Reading a nanobody interface with a DUF4412 domain-containing protein

The starting design is a nanobody that sits against a DUF4412 domain-containing protein using all three of its binding loops (CDRs) and part of its framework.

The target: MKNIFLLLTFILGFTSYAQKVELENFQLTSYDINSSDKIEFSSYSTIDKNGMLNVYINGYKTETYYSYQLNDAEIKSINKLGKEDLENFIAKRQLDPNHFYAGNRNYISFQKNGKKKEICFILPLMNSEFSEVLKMLEKTIYSQQNVAKISKFDIDFNKLQIDILKQNQIDNYLPQKQLPPPPMSR

The starting nanobody: QVQLVESGGGLVQPGGSLRLSCAASGFTFSEYYHLIIGWFRQAPGQGLEAVAAIKWLTGTTYYADSVKGRFTISRDNSKNTLYLQMNSLRAEDTAVYYCAAIIYDIDDDDGDYDYWGQGTLVTVSS

Co-folded model of the target and the binder:
């Protein structure tokens, strides 16, 4: 009786407290497009169903691989991206003419209920609901607090480049190449 | 407090070379993942022109067409310093050269911040 009750409580408790990532095969890539139309990768992150974040950062002459266990609140935040079509998170499709965006381009893909969802974006064009999730992810990725350094893991950069270039044909409102910073009058 | 200080300007004959430096204090550039730092110039009676820039994280460089092949931007992370090597200088390169750092702060809904140095004068004349 006591062990059966403990087992049932444990199963129900895990289901209630052990938040799962509802987005399958989640990846977030930060990148640029150079003047030869080649993708230059800044970072690549994956999240498994248990909320283990695996990160690659391409620093100048330094490459870093690490992992971080997302907590239940962070996992709940990520799951919000699966509640709508990703295009519904776009707030605007143009920067102001004098706005220079110093950040990177981003590519997200995942599966939800057997359907692949993906978008290329820059944060200034996204709504607040999306941006709050991505702010949390970017802070986690780049702060490197409470992380475990891991060995190099394989990344299929050729496939990733093909996928990004294909998705850029759909998200065709993003800047096509990065130019020198605008004059100080901004 | 952030400060950018340019040095290395001066008078040089056409075809000559100069090396500009921009030393930063008050923060470390490598702590920013969305930092572009570069050189801008202003000739007398003209607007500002972007000359060269570098993405600090990746080392990706950008050049204005007017300086490509003659100017080289570089950095030294250990010295928190940006450089501009200017070769084959021409009279039209005469300007005040400014170092500027442009940071996208993901926490600020207004977007980018910028910090500017006071400038260093480059005069290319006989």

Numbering is sequential along each chain, and residues are the binder's unless assigned to the target. CDR1 rests on target Phe100 and Tyr142, CDR2 meets target Asp32 and Tyr60, and CDR3 covers target residues 100 to 103 while pairing with target Lys135 and Lys139. The framework lies on a run of target prolines. All structures and binding changes here come from a computational model, not from measurement.

What happens if we change isoleucine 36 to phenylalanine and leucine 57 to phenylalanine? Predicted binding is stronger, and this variant becomes the baseline. In CDR1, Phe36 keeps target Phe100 and trades target Ala102 for Pro180. In CDR2, Phe57 keeps a backbone hydrogen bond to target Tyr60 and adds packing on target Ile57 and Gly59. The rings plausibly fill more space, though neither can be credited alone.

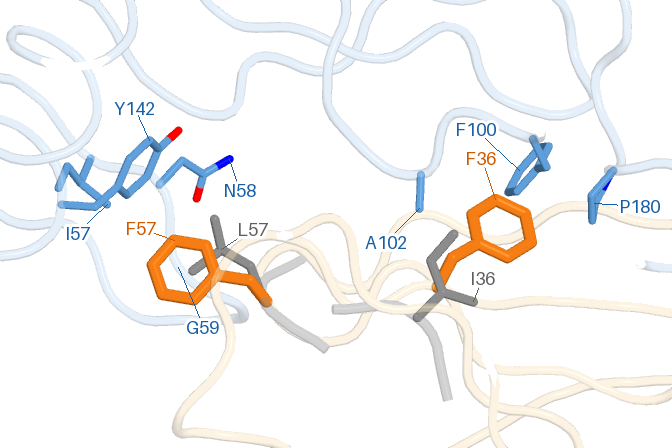
Isoleucine 36 and leucine 57 to phenylalanine, old side chains gray and new orange, with target Ile57, Phe100 and Pro180 in blue. Only one of the repeated predictions is pictured each time, with dashes for its possible hydrogen bonds; the description keeps to bonds found in a majority of the models.

How about aspartate 107 to histidine, in CDR3? Predicted binding weakens. Histidine still touches target Lys139 but loses the salt bridge, suggesting that the negative charge is useful.

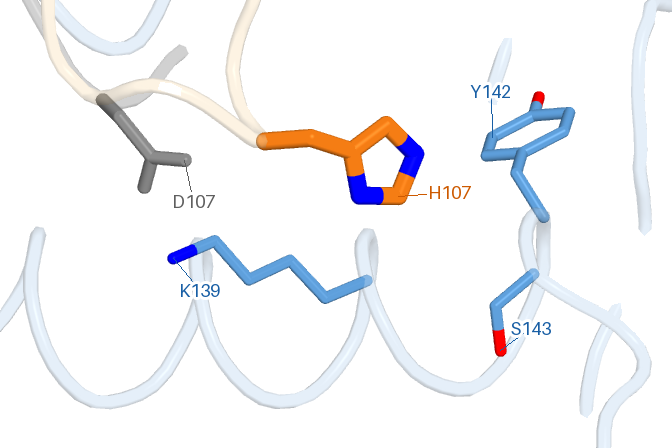
Aspartate 107 to histidine near target Lys139, with the old binder laid onto the new pose.

What follows from tyrosine 33 to leucine with lysine 55 to methionine? Predicted binding is much weaker. Leu33 stays on target Tyr142 but cannot hydrogen-bond to its backbone. Met55 loses the salt bridge to target Asp32 and hydrogen bonds to target Ala102, Gly103 and Asn104. Either mutation could be responsible.

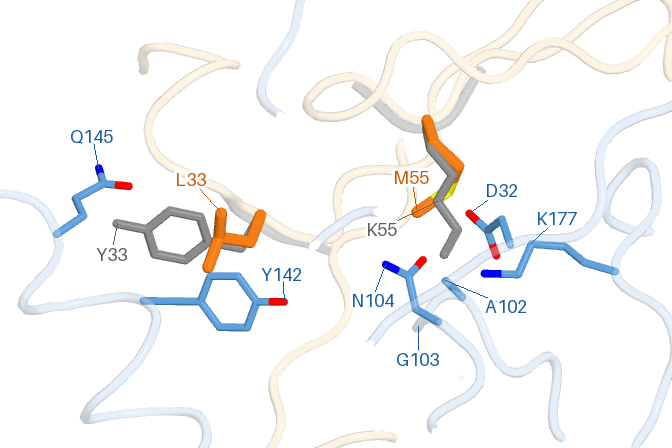
Tyrosine 33 to leucine and lysine 55 to methionine, with target Asp32 and Tyr142.

And isoleucine 102 to valine, in CDR3? Predicted binding strengthens, so valine joins the baseline. It keeps target Phe100 and releases target Ala102, while Tyr113 gains target Pro180 and Lys68 bonds to the backbone of target Ser35. The smaller side chain may let the nanobody settle differently.

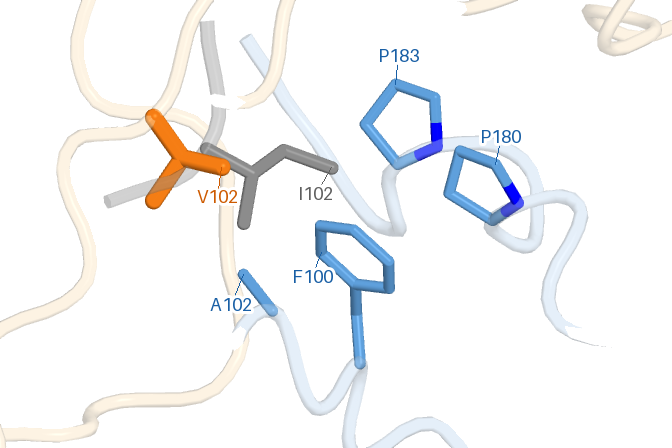
Isoleucine 102 to valine, beside target Phe100 and Ala102.

What does threonine 61 to isoleucine do? It weakens predicted binding. This CDR2 position keeps its backbone hydrogen bond with target Ser35, and contacts elsewhere both come and go, leaving no clear explanation.

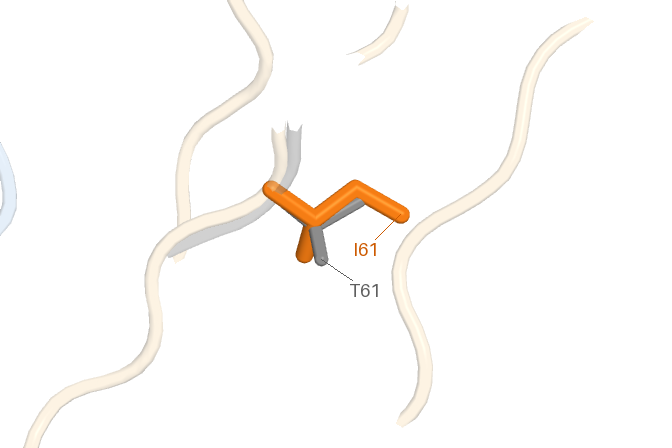
Threonine 61 to isoleucine, with no target residue near enough to draw.

How does tyrosine 104 to lysine fare? Predicted binding becomes far weaker. The CDR3 ring lies across target Tyr101, Ala102 and Gly103, whereas lysine only grazes target Phe100. A flexible, charged chain seems a poor substitute for that flat surface.

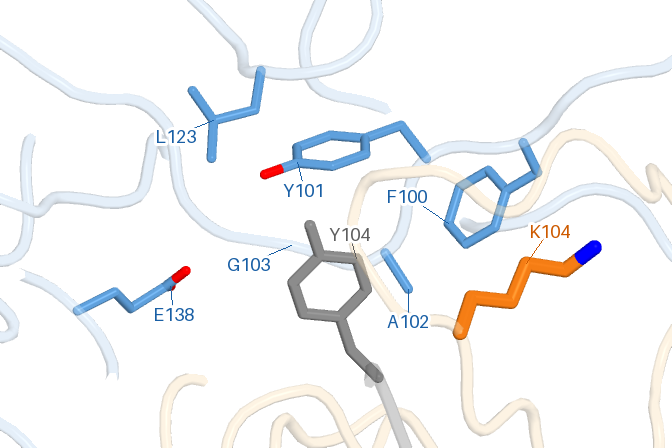
Tyrosine 104 to lysine, with target residues Phe100 through Gly103.

What if threonine 61 to isoleucine comes with aspartate 112 to histidine? The pair gives much weaker predicted binding. Ile61 still bonds to target Ser35, and position 112 in CDR3 goes from brushing target Pro183 and Ser185 to resting on target Met184. Phe36 loses target Phe100, which may contribute.

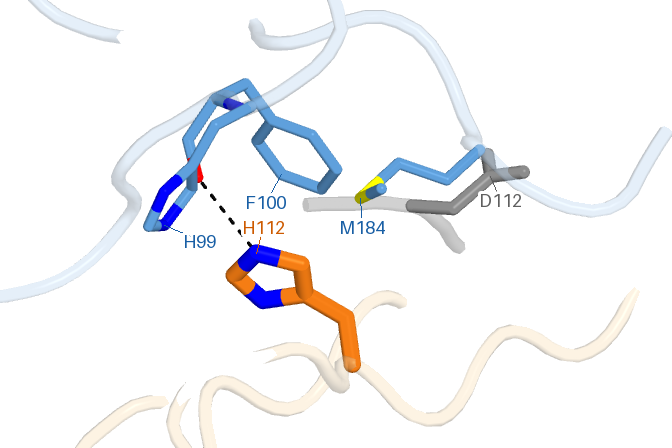
Aspartate 112 to histidine near target Met184, with the old binder laid onto the new pose.

What would you expect from phenylalanine 57 to serine? Binding is predicted to be far weaker. Packing on target Ile57, Asn58 and Gly59 fades, along with the backbone bond to target Tyr60. Side-chain bulk probably helps hold this backbone in place.

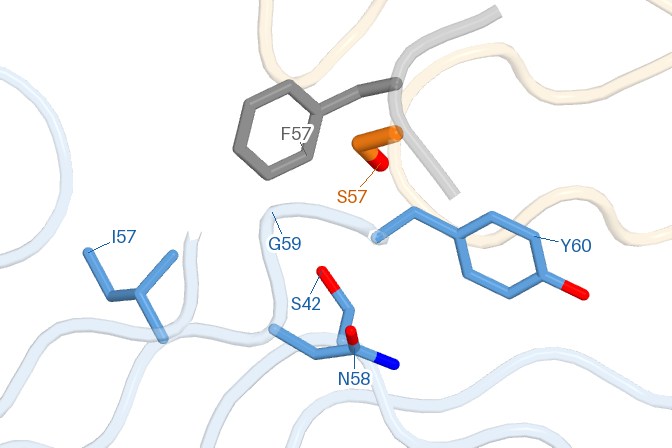
Phenylalanine 57 to serine, with target residues Ile57 through Tyr60.

And phenylalanine 36 to lysine with phenylalanine 57 to tyrosine? Predicted binding weakens sharply. Lys36 gives up target Phe100 and Pro180. Tyr57 keeps target Ile57 and reaches target Tyr142, but loses the bond to target Tyr60. Putting a charge in a nonpolar patch is a likely cost, though the effects are not separated.

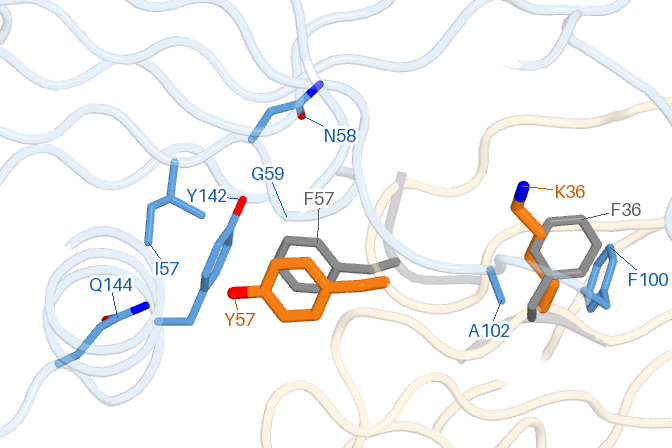
Phenylalanine 36 to lysine and phenylalanine 57 to tyrosine, with target Ile57, Phe100 and Tyr142.

Where does tyrosine 104 to leucine take us? To much weaker predicted binding. The model finds no reliable placement, so we cannot say what replaces the ring's contacts with target residues 101 to 103. Hydrophobicity alone appears insufficient.

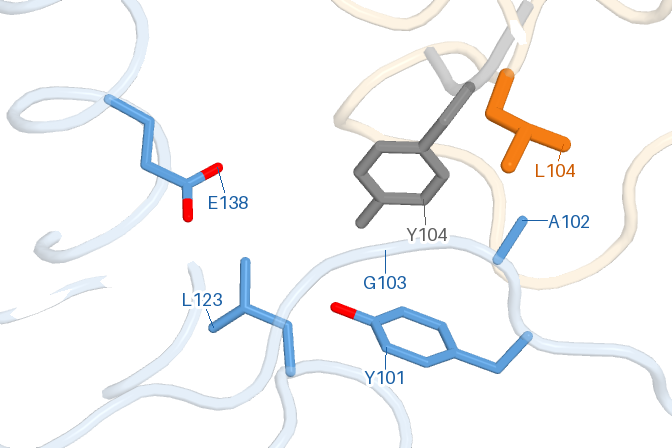
Tyrosine 104 to leucine, with target Tyr101, Ala102 and Gly103.

What about threonine 58 to phenylalanine with aspartate 112 to histidine? Predicted binding is stronger, and both enter the baseline. In CDR2, Phe58 keeps target Ser42 and adds target Tyr142. His112 has no stable partner, and His34 loses its hydrogen bond to target Glu138. The new aromatic contact is a plausible explanation, but no variant isolates it.

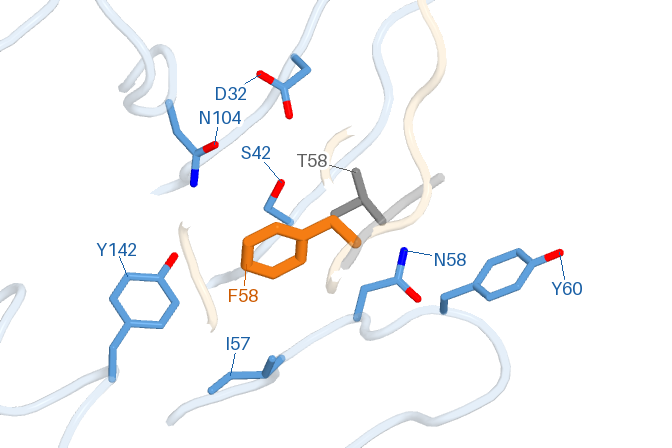
Threonine 58 to phenylalanine, with target Ser42 and Tyr142.

What comes of tyrosine 33 to glutamine with lysine 55 to glutamine? Predicted binding is far weaker, and the nanobody shifts. Gln33 retains target Tyr142 but loses target Ile57 and Gln145. Gln55 loses the salt bridge to target Asp32 and the bonds to target Gly103 and Asn104. Polarity alone apparently cannot preserve these contacts.

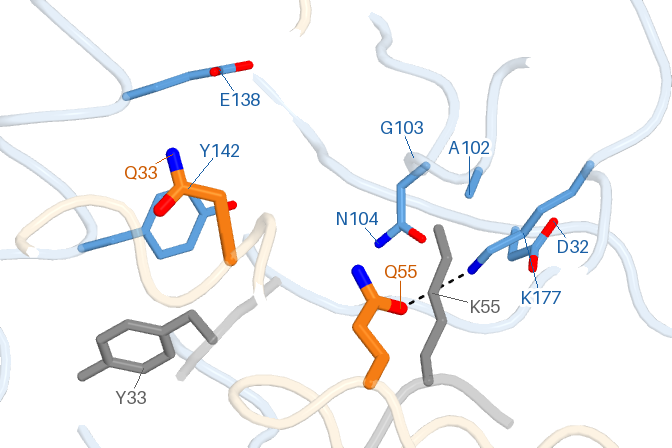
Tyrosine 33 and lysine 55 to glutamine, with target Asp32, Asn104 and Tyr142.

How do tyrosine 104 to leucine and isoleucine 106 to valine behave together? They greatly weaken predicted binding. Leu104 keeps only target Ala102, and Val106 keeps target Glu138 while losing target Leu123 and Lys135. Both cover less surface, although the leucine mutation is already costly alone.

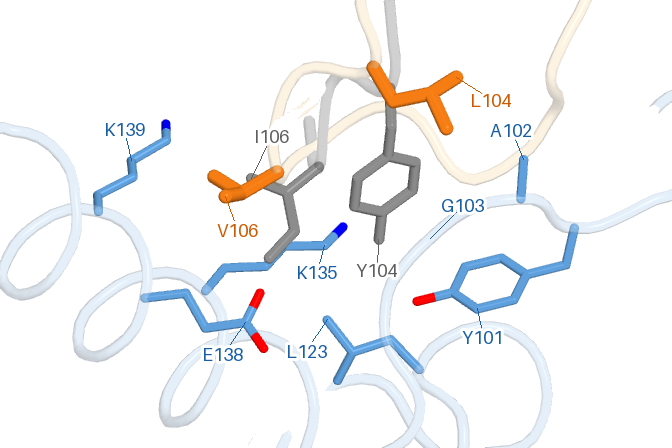
Tyrosine 104 to leucine and isoleucine 106 to valine, with target Ala102, Leu123 and Glu138.

What of phenylalanine 36 to proline with phenylalanine 58 to methionine? Much weaker binding is predicted. The baseline rings touch target Phe100, Pro180, Ser42 and Tyr142, but this variant's placement is too uncertain for comparison. Proline may distort the backbone as well as removing an aromatic contact.

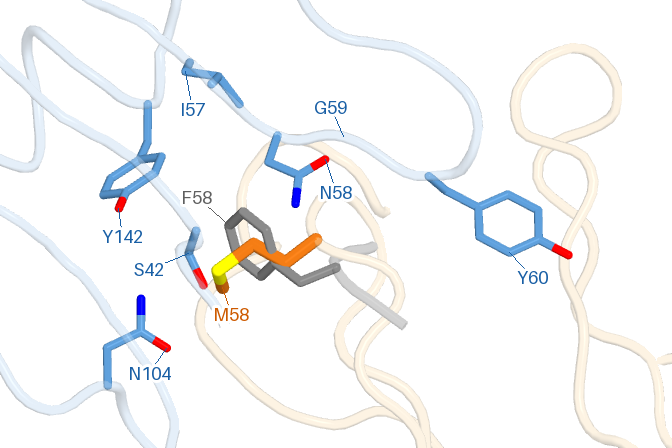
Phenylalanine 58 to methionine, with target Ser42 and Tyr142.

Which way does glycine 111 to phenylalanine go? Predicted binding is weaker. The new CDR3 ring touches target Phe100, Ala102, Pro180 and Pro181, but glycine's backbone bond to target Phe100 disappears, as does Val102's packing there. Added surface apparently does not make up for a disturbed backbone fit.

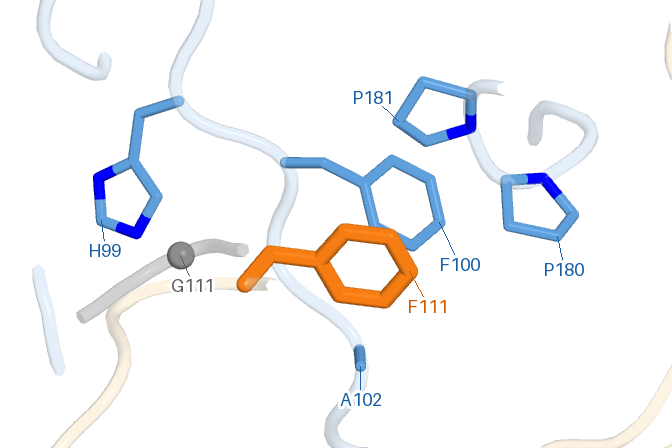
Glycine 111 to phenylalanine, with target Phe100, Pro180 and Pro181.

And aspartate 107 to glutamate? Predicted binding is essentially unchanged, and the baseline keeps aspartate. Glutamate loses the bridge to target Lys139 and only skims target Lys135, while His34 regains its bond to target Glu138. Compared with histidine here, this hints that negative charge matters more than one particular bridge.

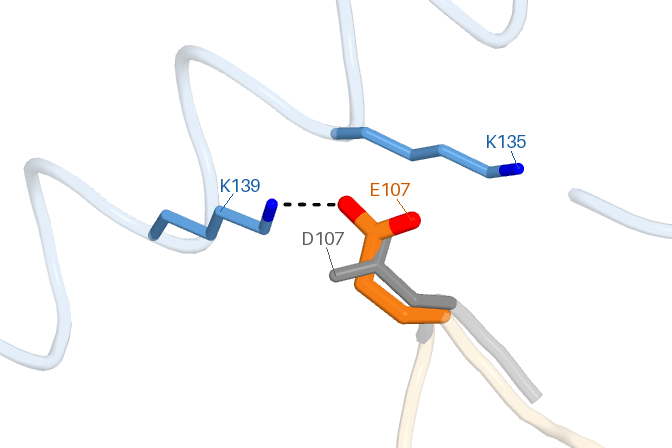
Aspartate 107 to glutamate, with target Lys135 and Lys139.

What results from phenylalanine 36 to valine with aspartate 109 to valine? The variant has far weaker predicted binding. Val36 loses target Phe100 and Pro180, while Val109 in CDR3 exchanges a hydrogen bond with target His99 for packing on target Pro124. Asp110 takes over the bond to target His99, so the missing ring is a reasonable, unproven suspect.

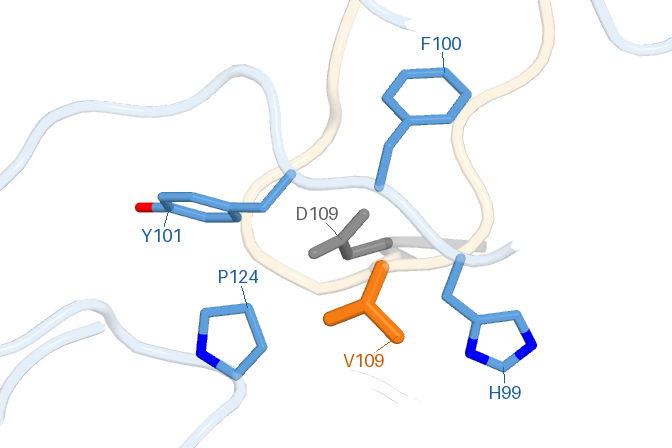
Aspartate 109 to valine, with target His99 and Pro124.

What happens with lysine 55 to leucine and tyrosine 62 to phenylalanine? Predicted binding holds about level, and the baseline stays. Both CDR2 residues touch target Asp32 without their former polar bonds, and Phe62 moves from target Gln178 and Leu179 to Lys177. Packing may compensate, so the salt bridge looks dispensable in this pairing.

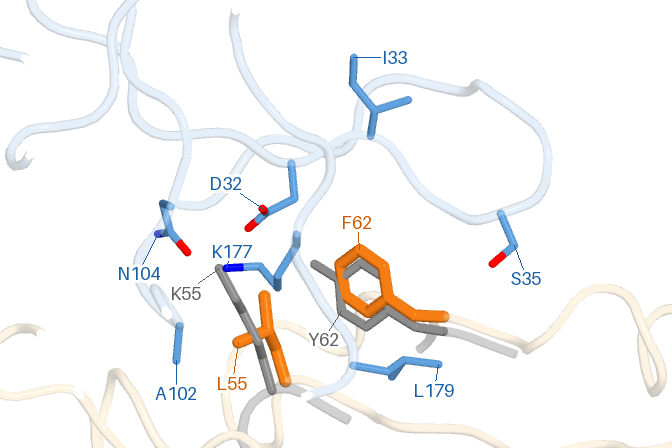
Lysine 55 to leucine and tyrosine 62 to phenylalanine, with target Asp32 and Lys177.

The best design carries Phe36, Phe57, Phe58, Val102 and His112. Its predicted binding is much stronger than the starting design's, and its interface is modelled with confidence.

Its sequence: QVQLVESGGGLVQPGGSLRLSCAASGFTFSEYYHLFIGWFRQAPGQGLEAVAAIKWFFGTTYYADSVKGRFTISRDNSKNTLYLQMNSLRAEDTAVYYCAAVIYDIDDDDGHYDYWGQGTLVTVSS

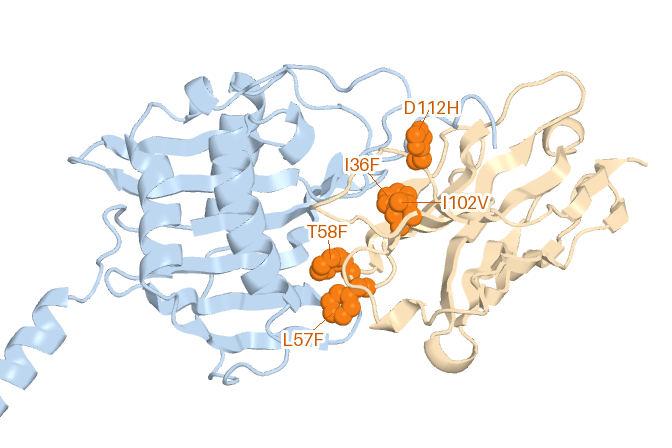
The final complex, target pale blue and binder pale orange, with mutated side chains as orange spheres.

So what does this target want? The predictions favor aromatic rings on several patches: Tyr104 across target residues 101 to 103, Phe36 on target Phe100 and Pro180, Phe57 on target Ile57 and Gly59, and Tyr33 and Phe58 around target Tyr142. Single mutations support the rings at 57 and 104, while the others rest on paired changes.

Around those rings, the predictions favor a compact valine at 102, threonine at 61, glycine at 111 and an acidic residue at 107 near the target's lysines. Position 55 accepts lysine, or leucine alongside Phe62, both of which stay against target Asp32. They disfavor shrinking the rings, replacing them with lysine, or adding bulk where Gly111 pairs with the target's backbone.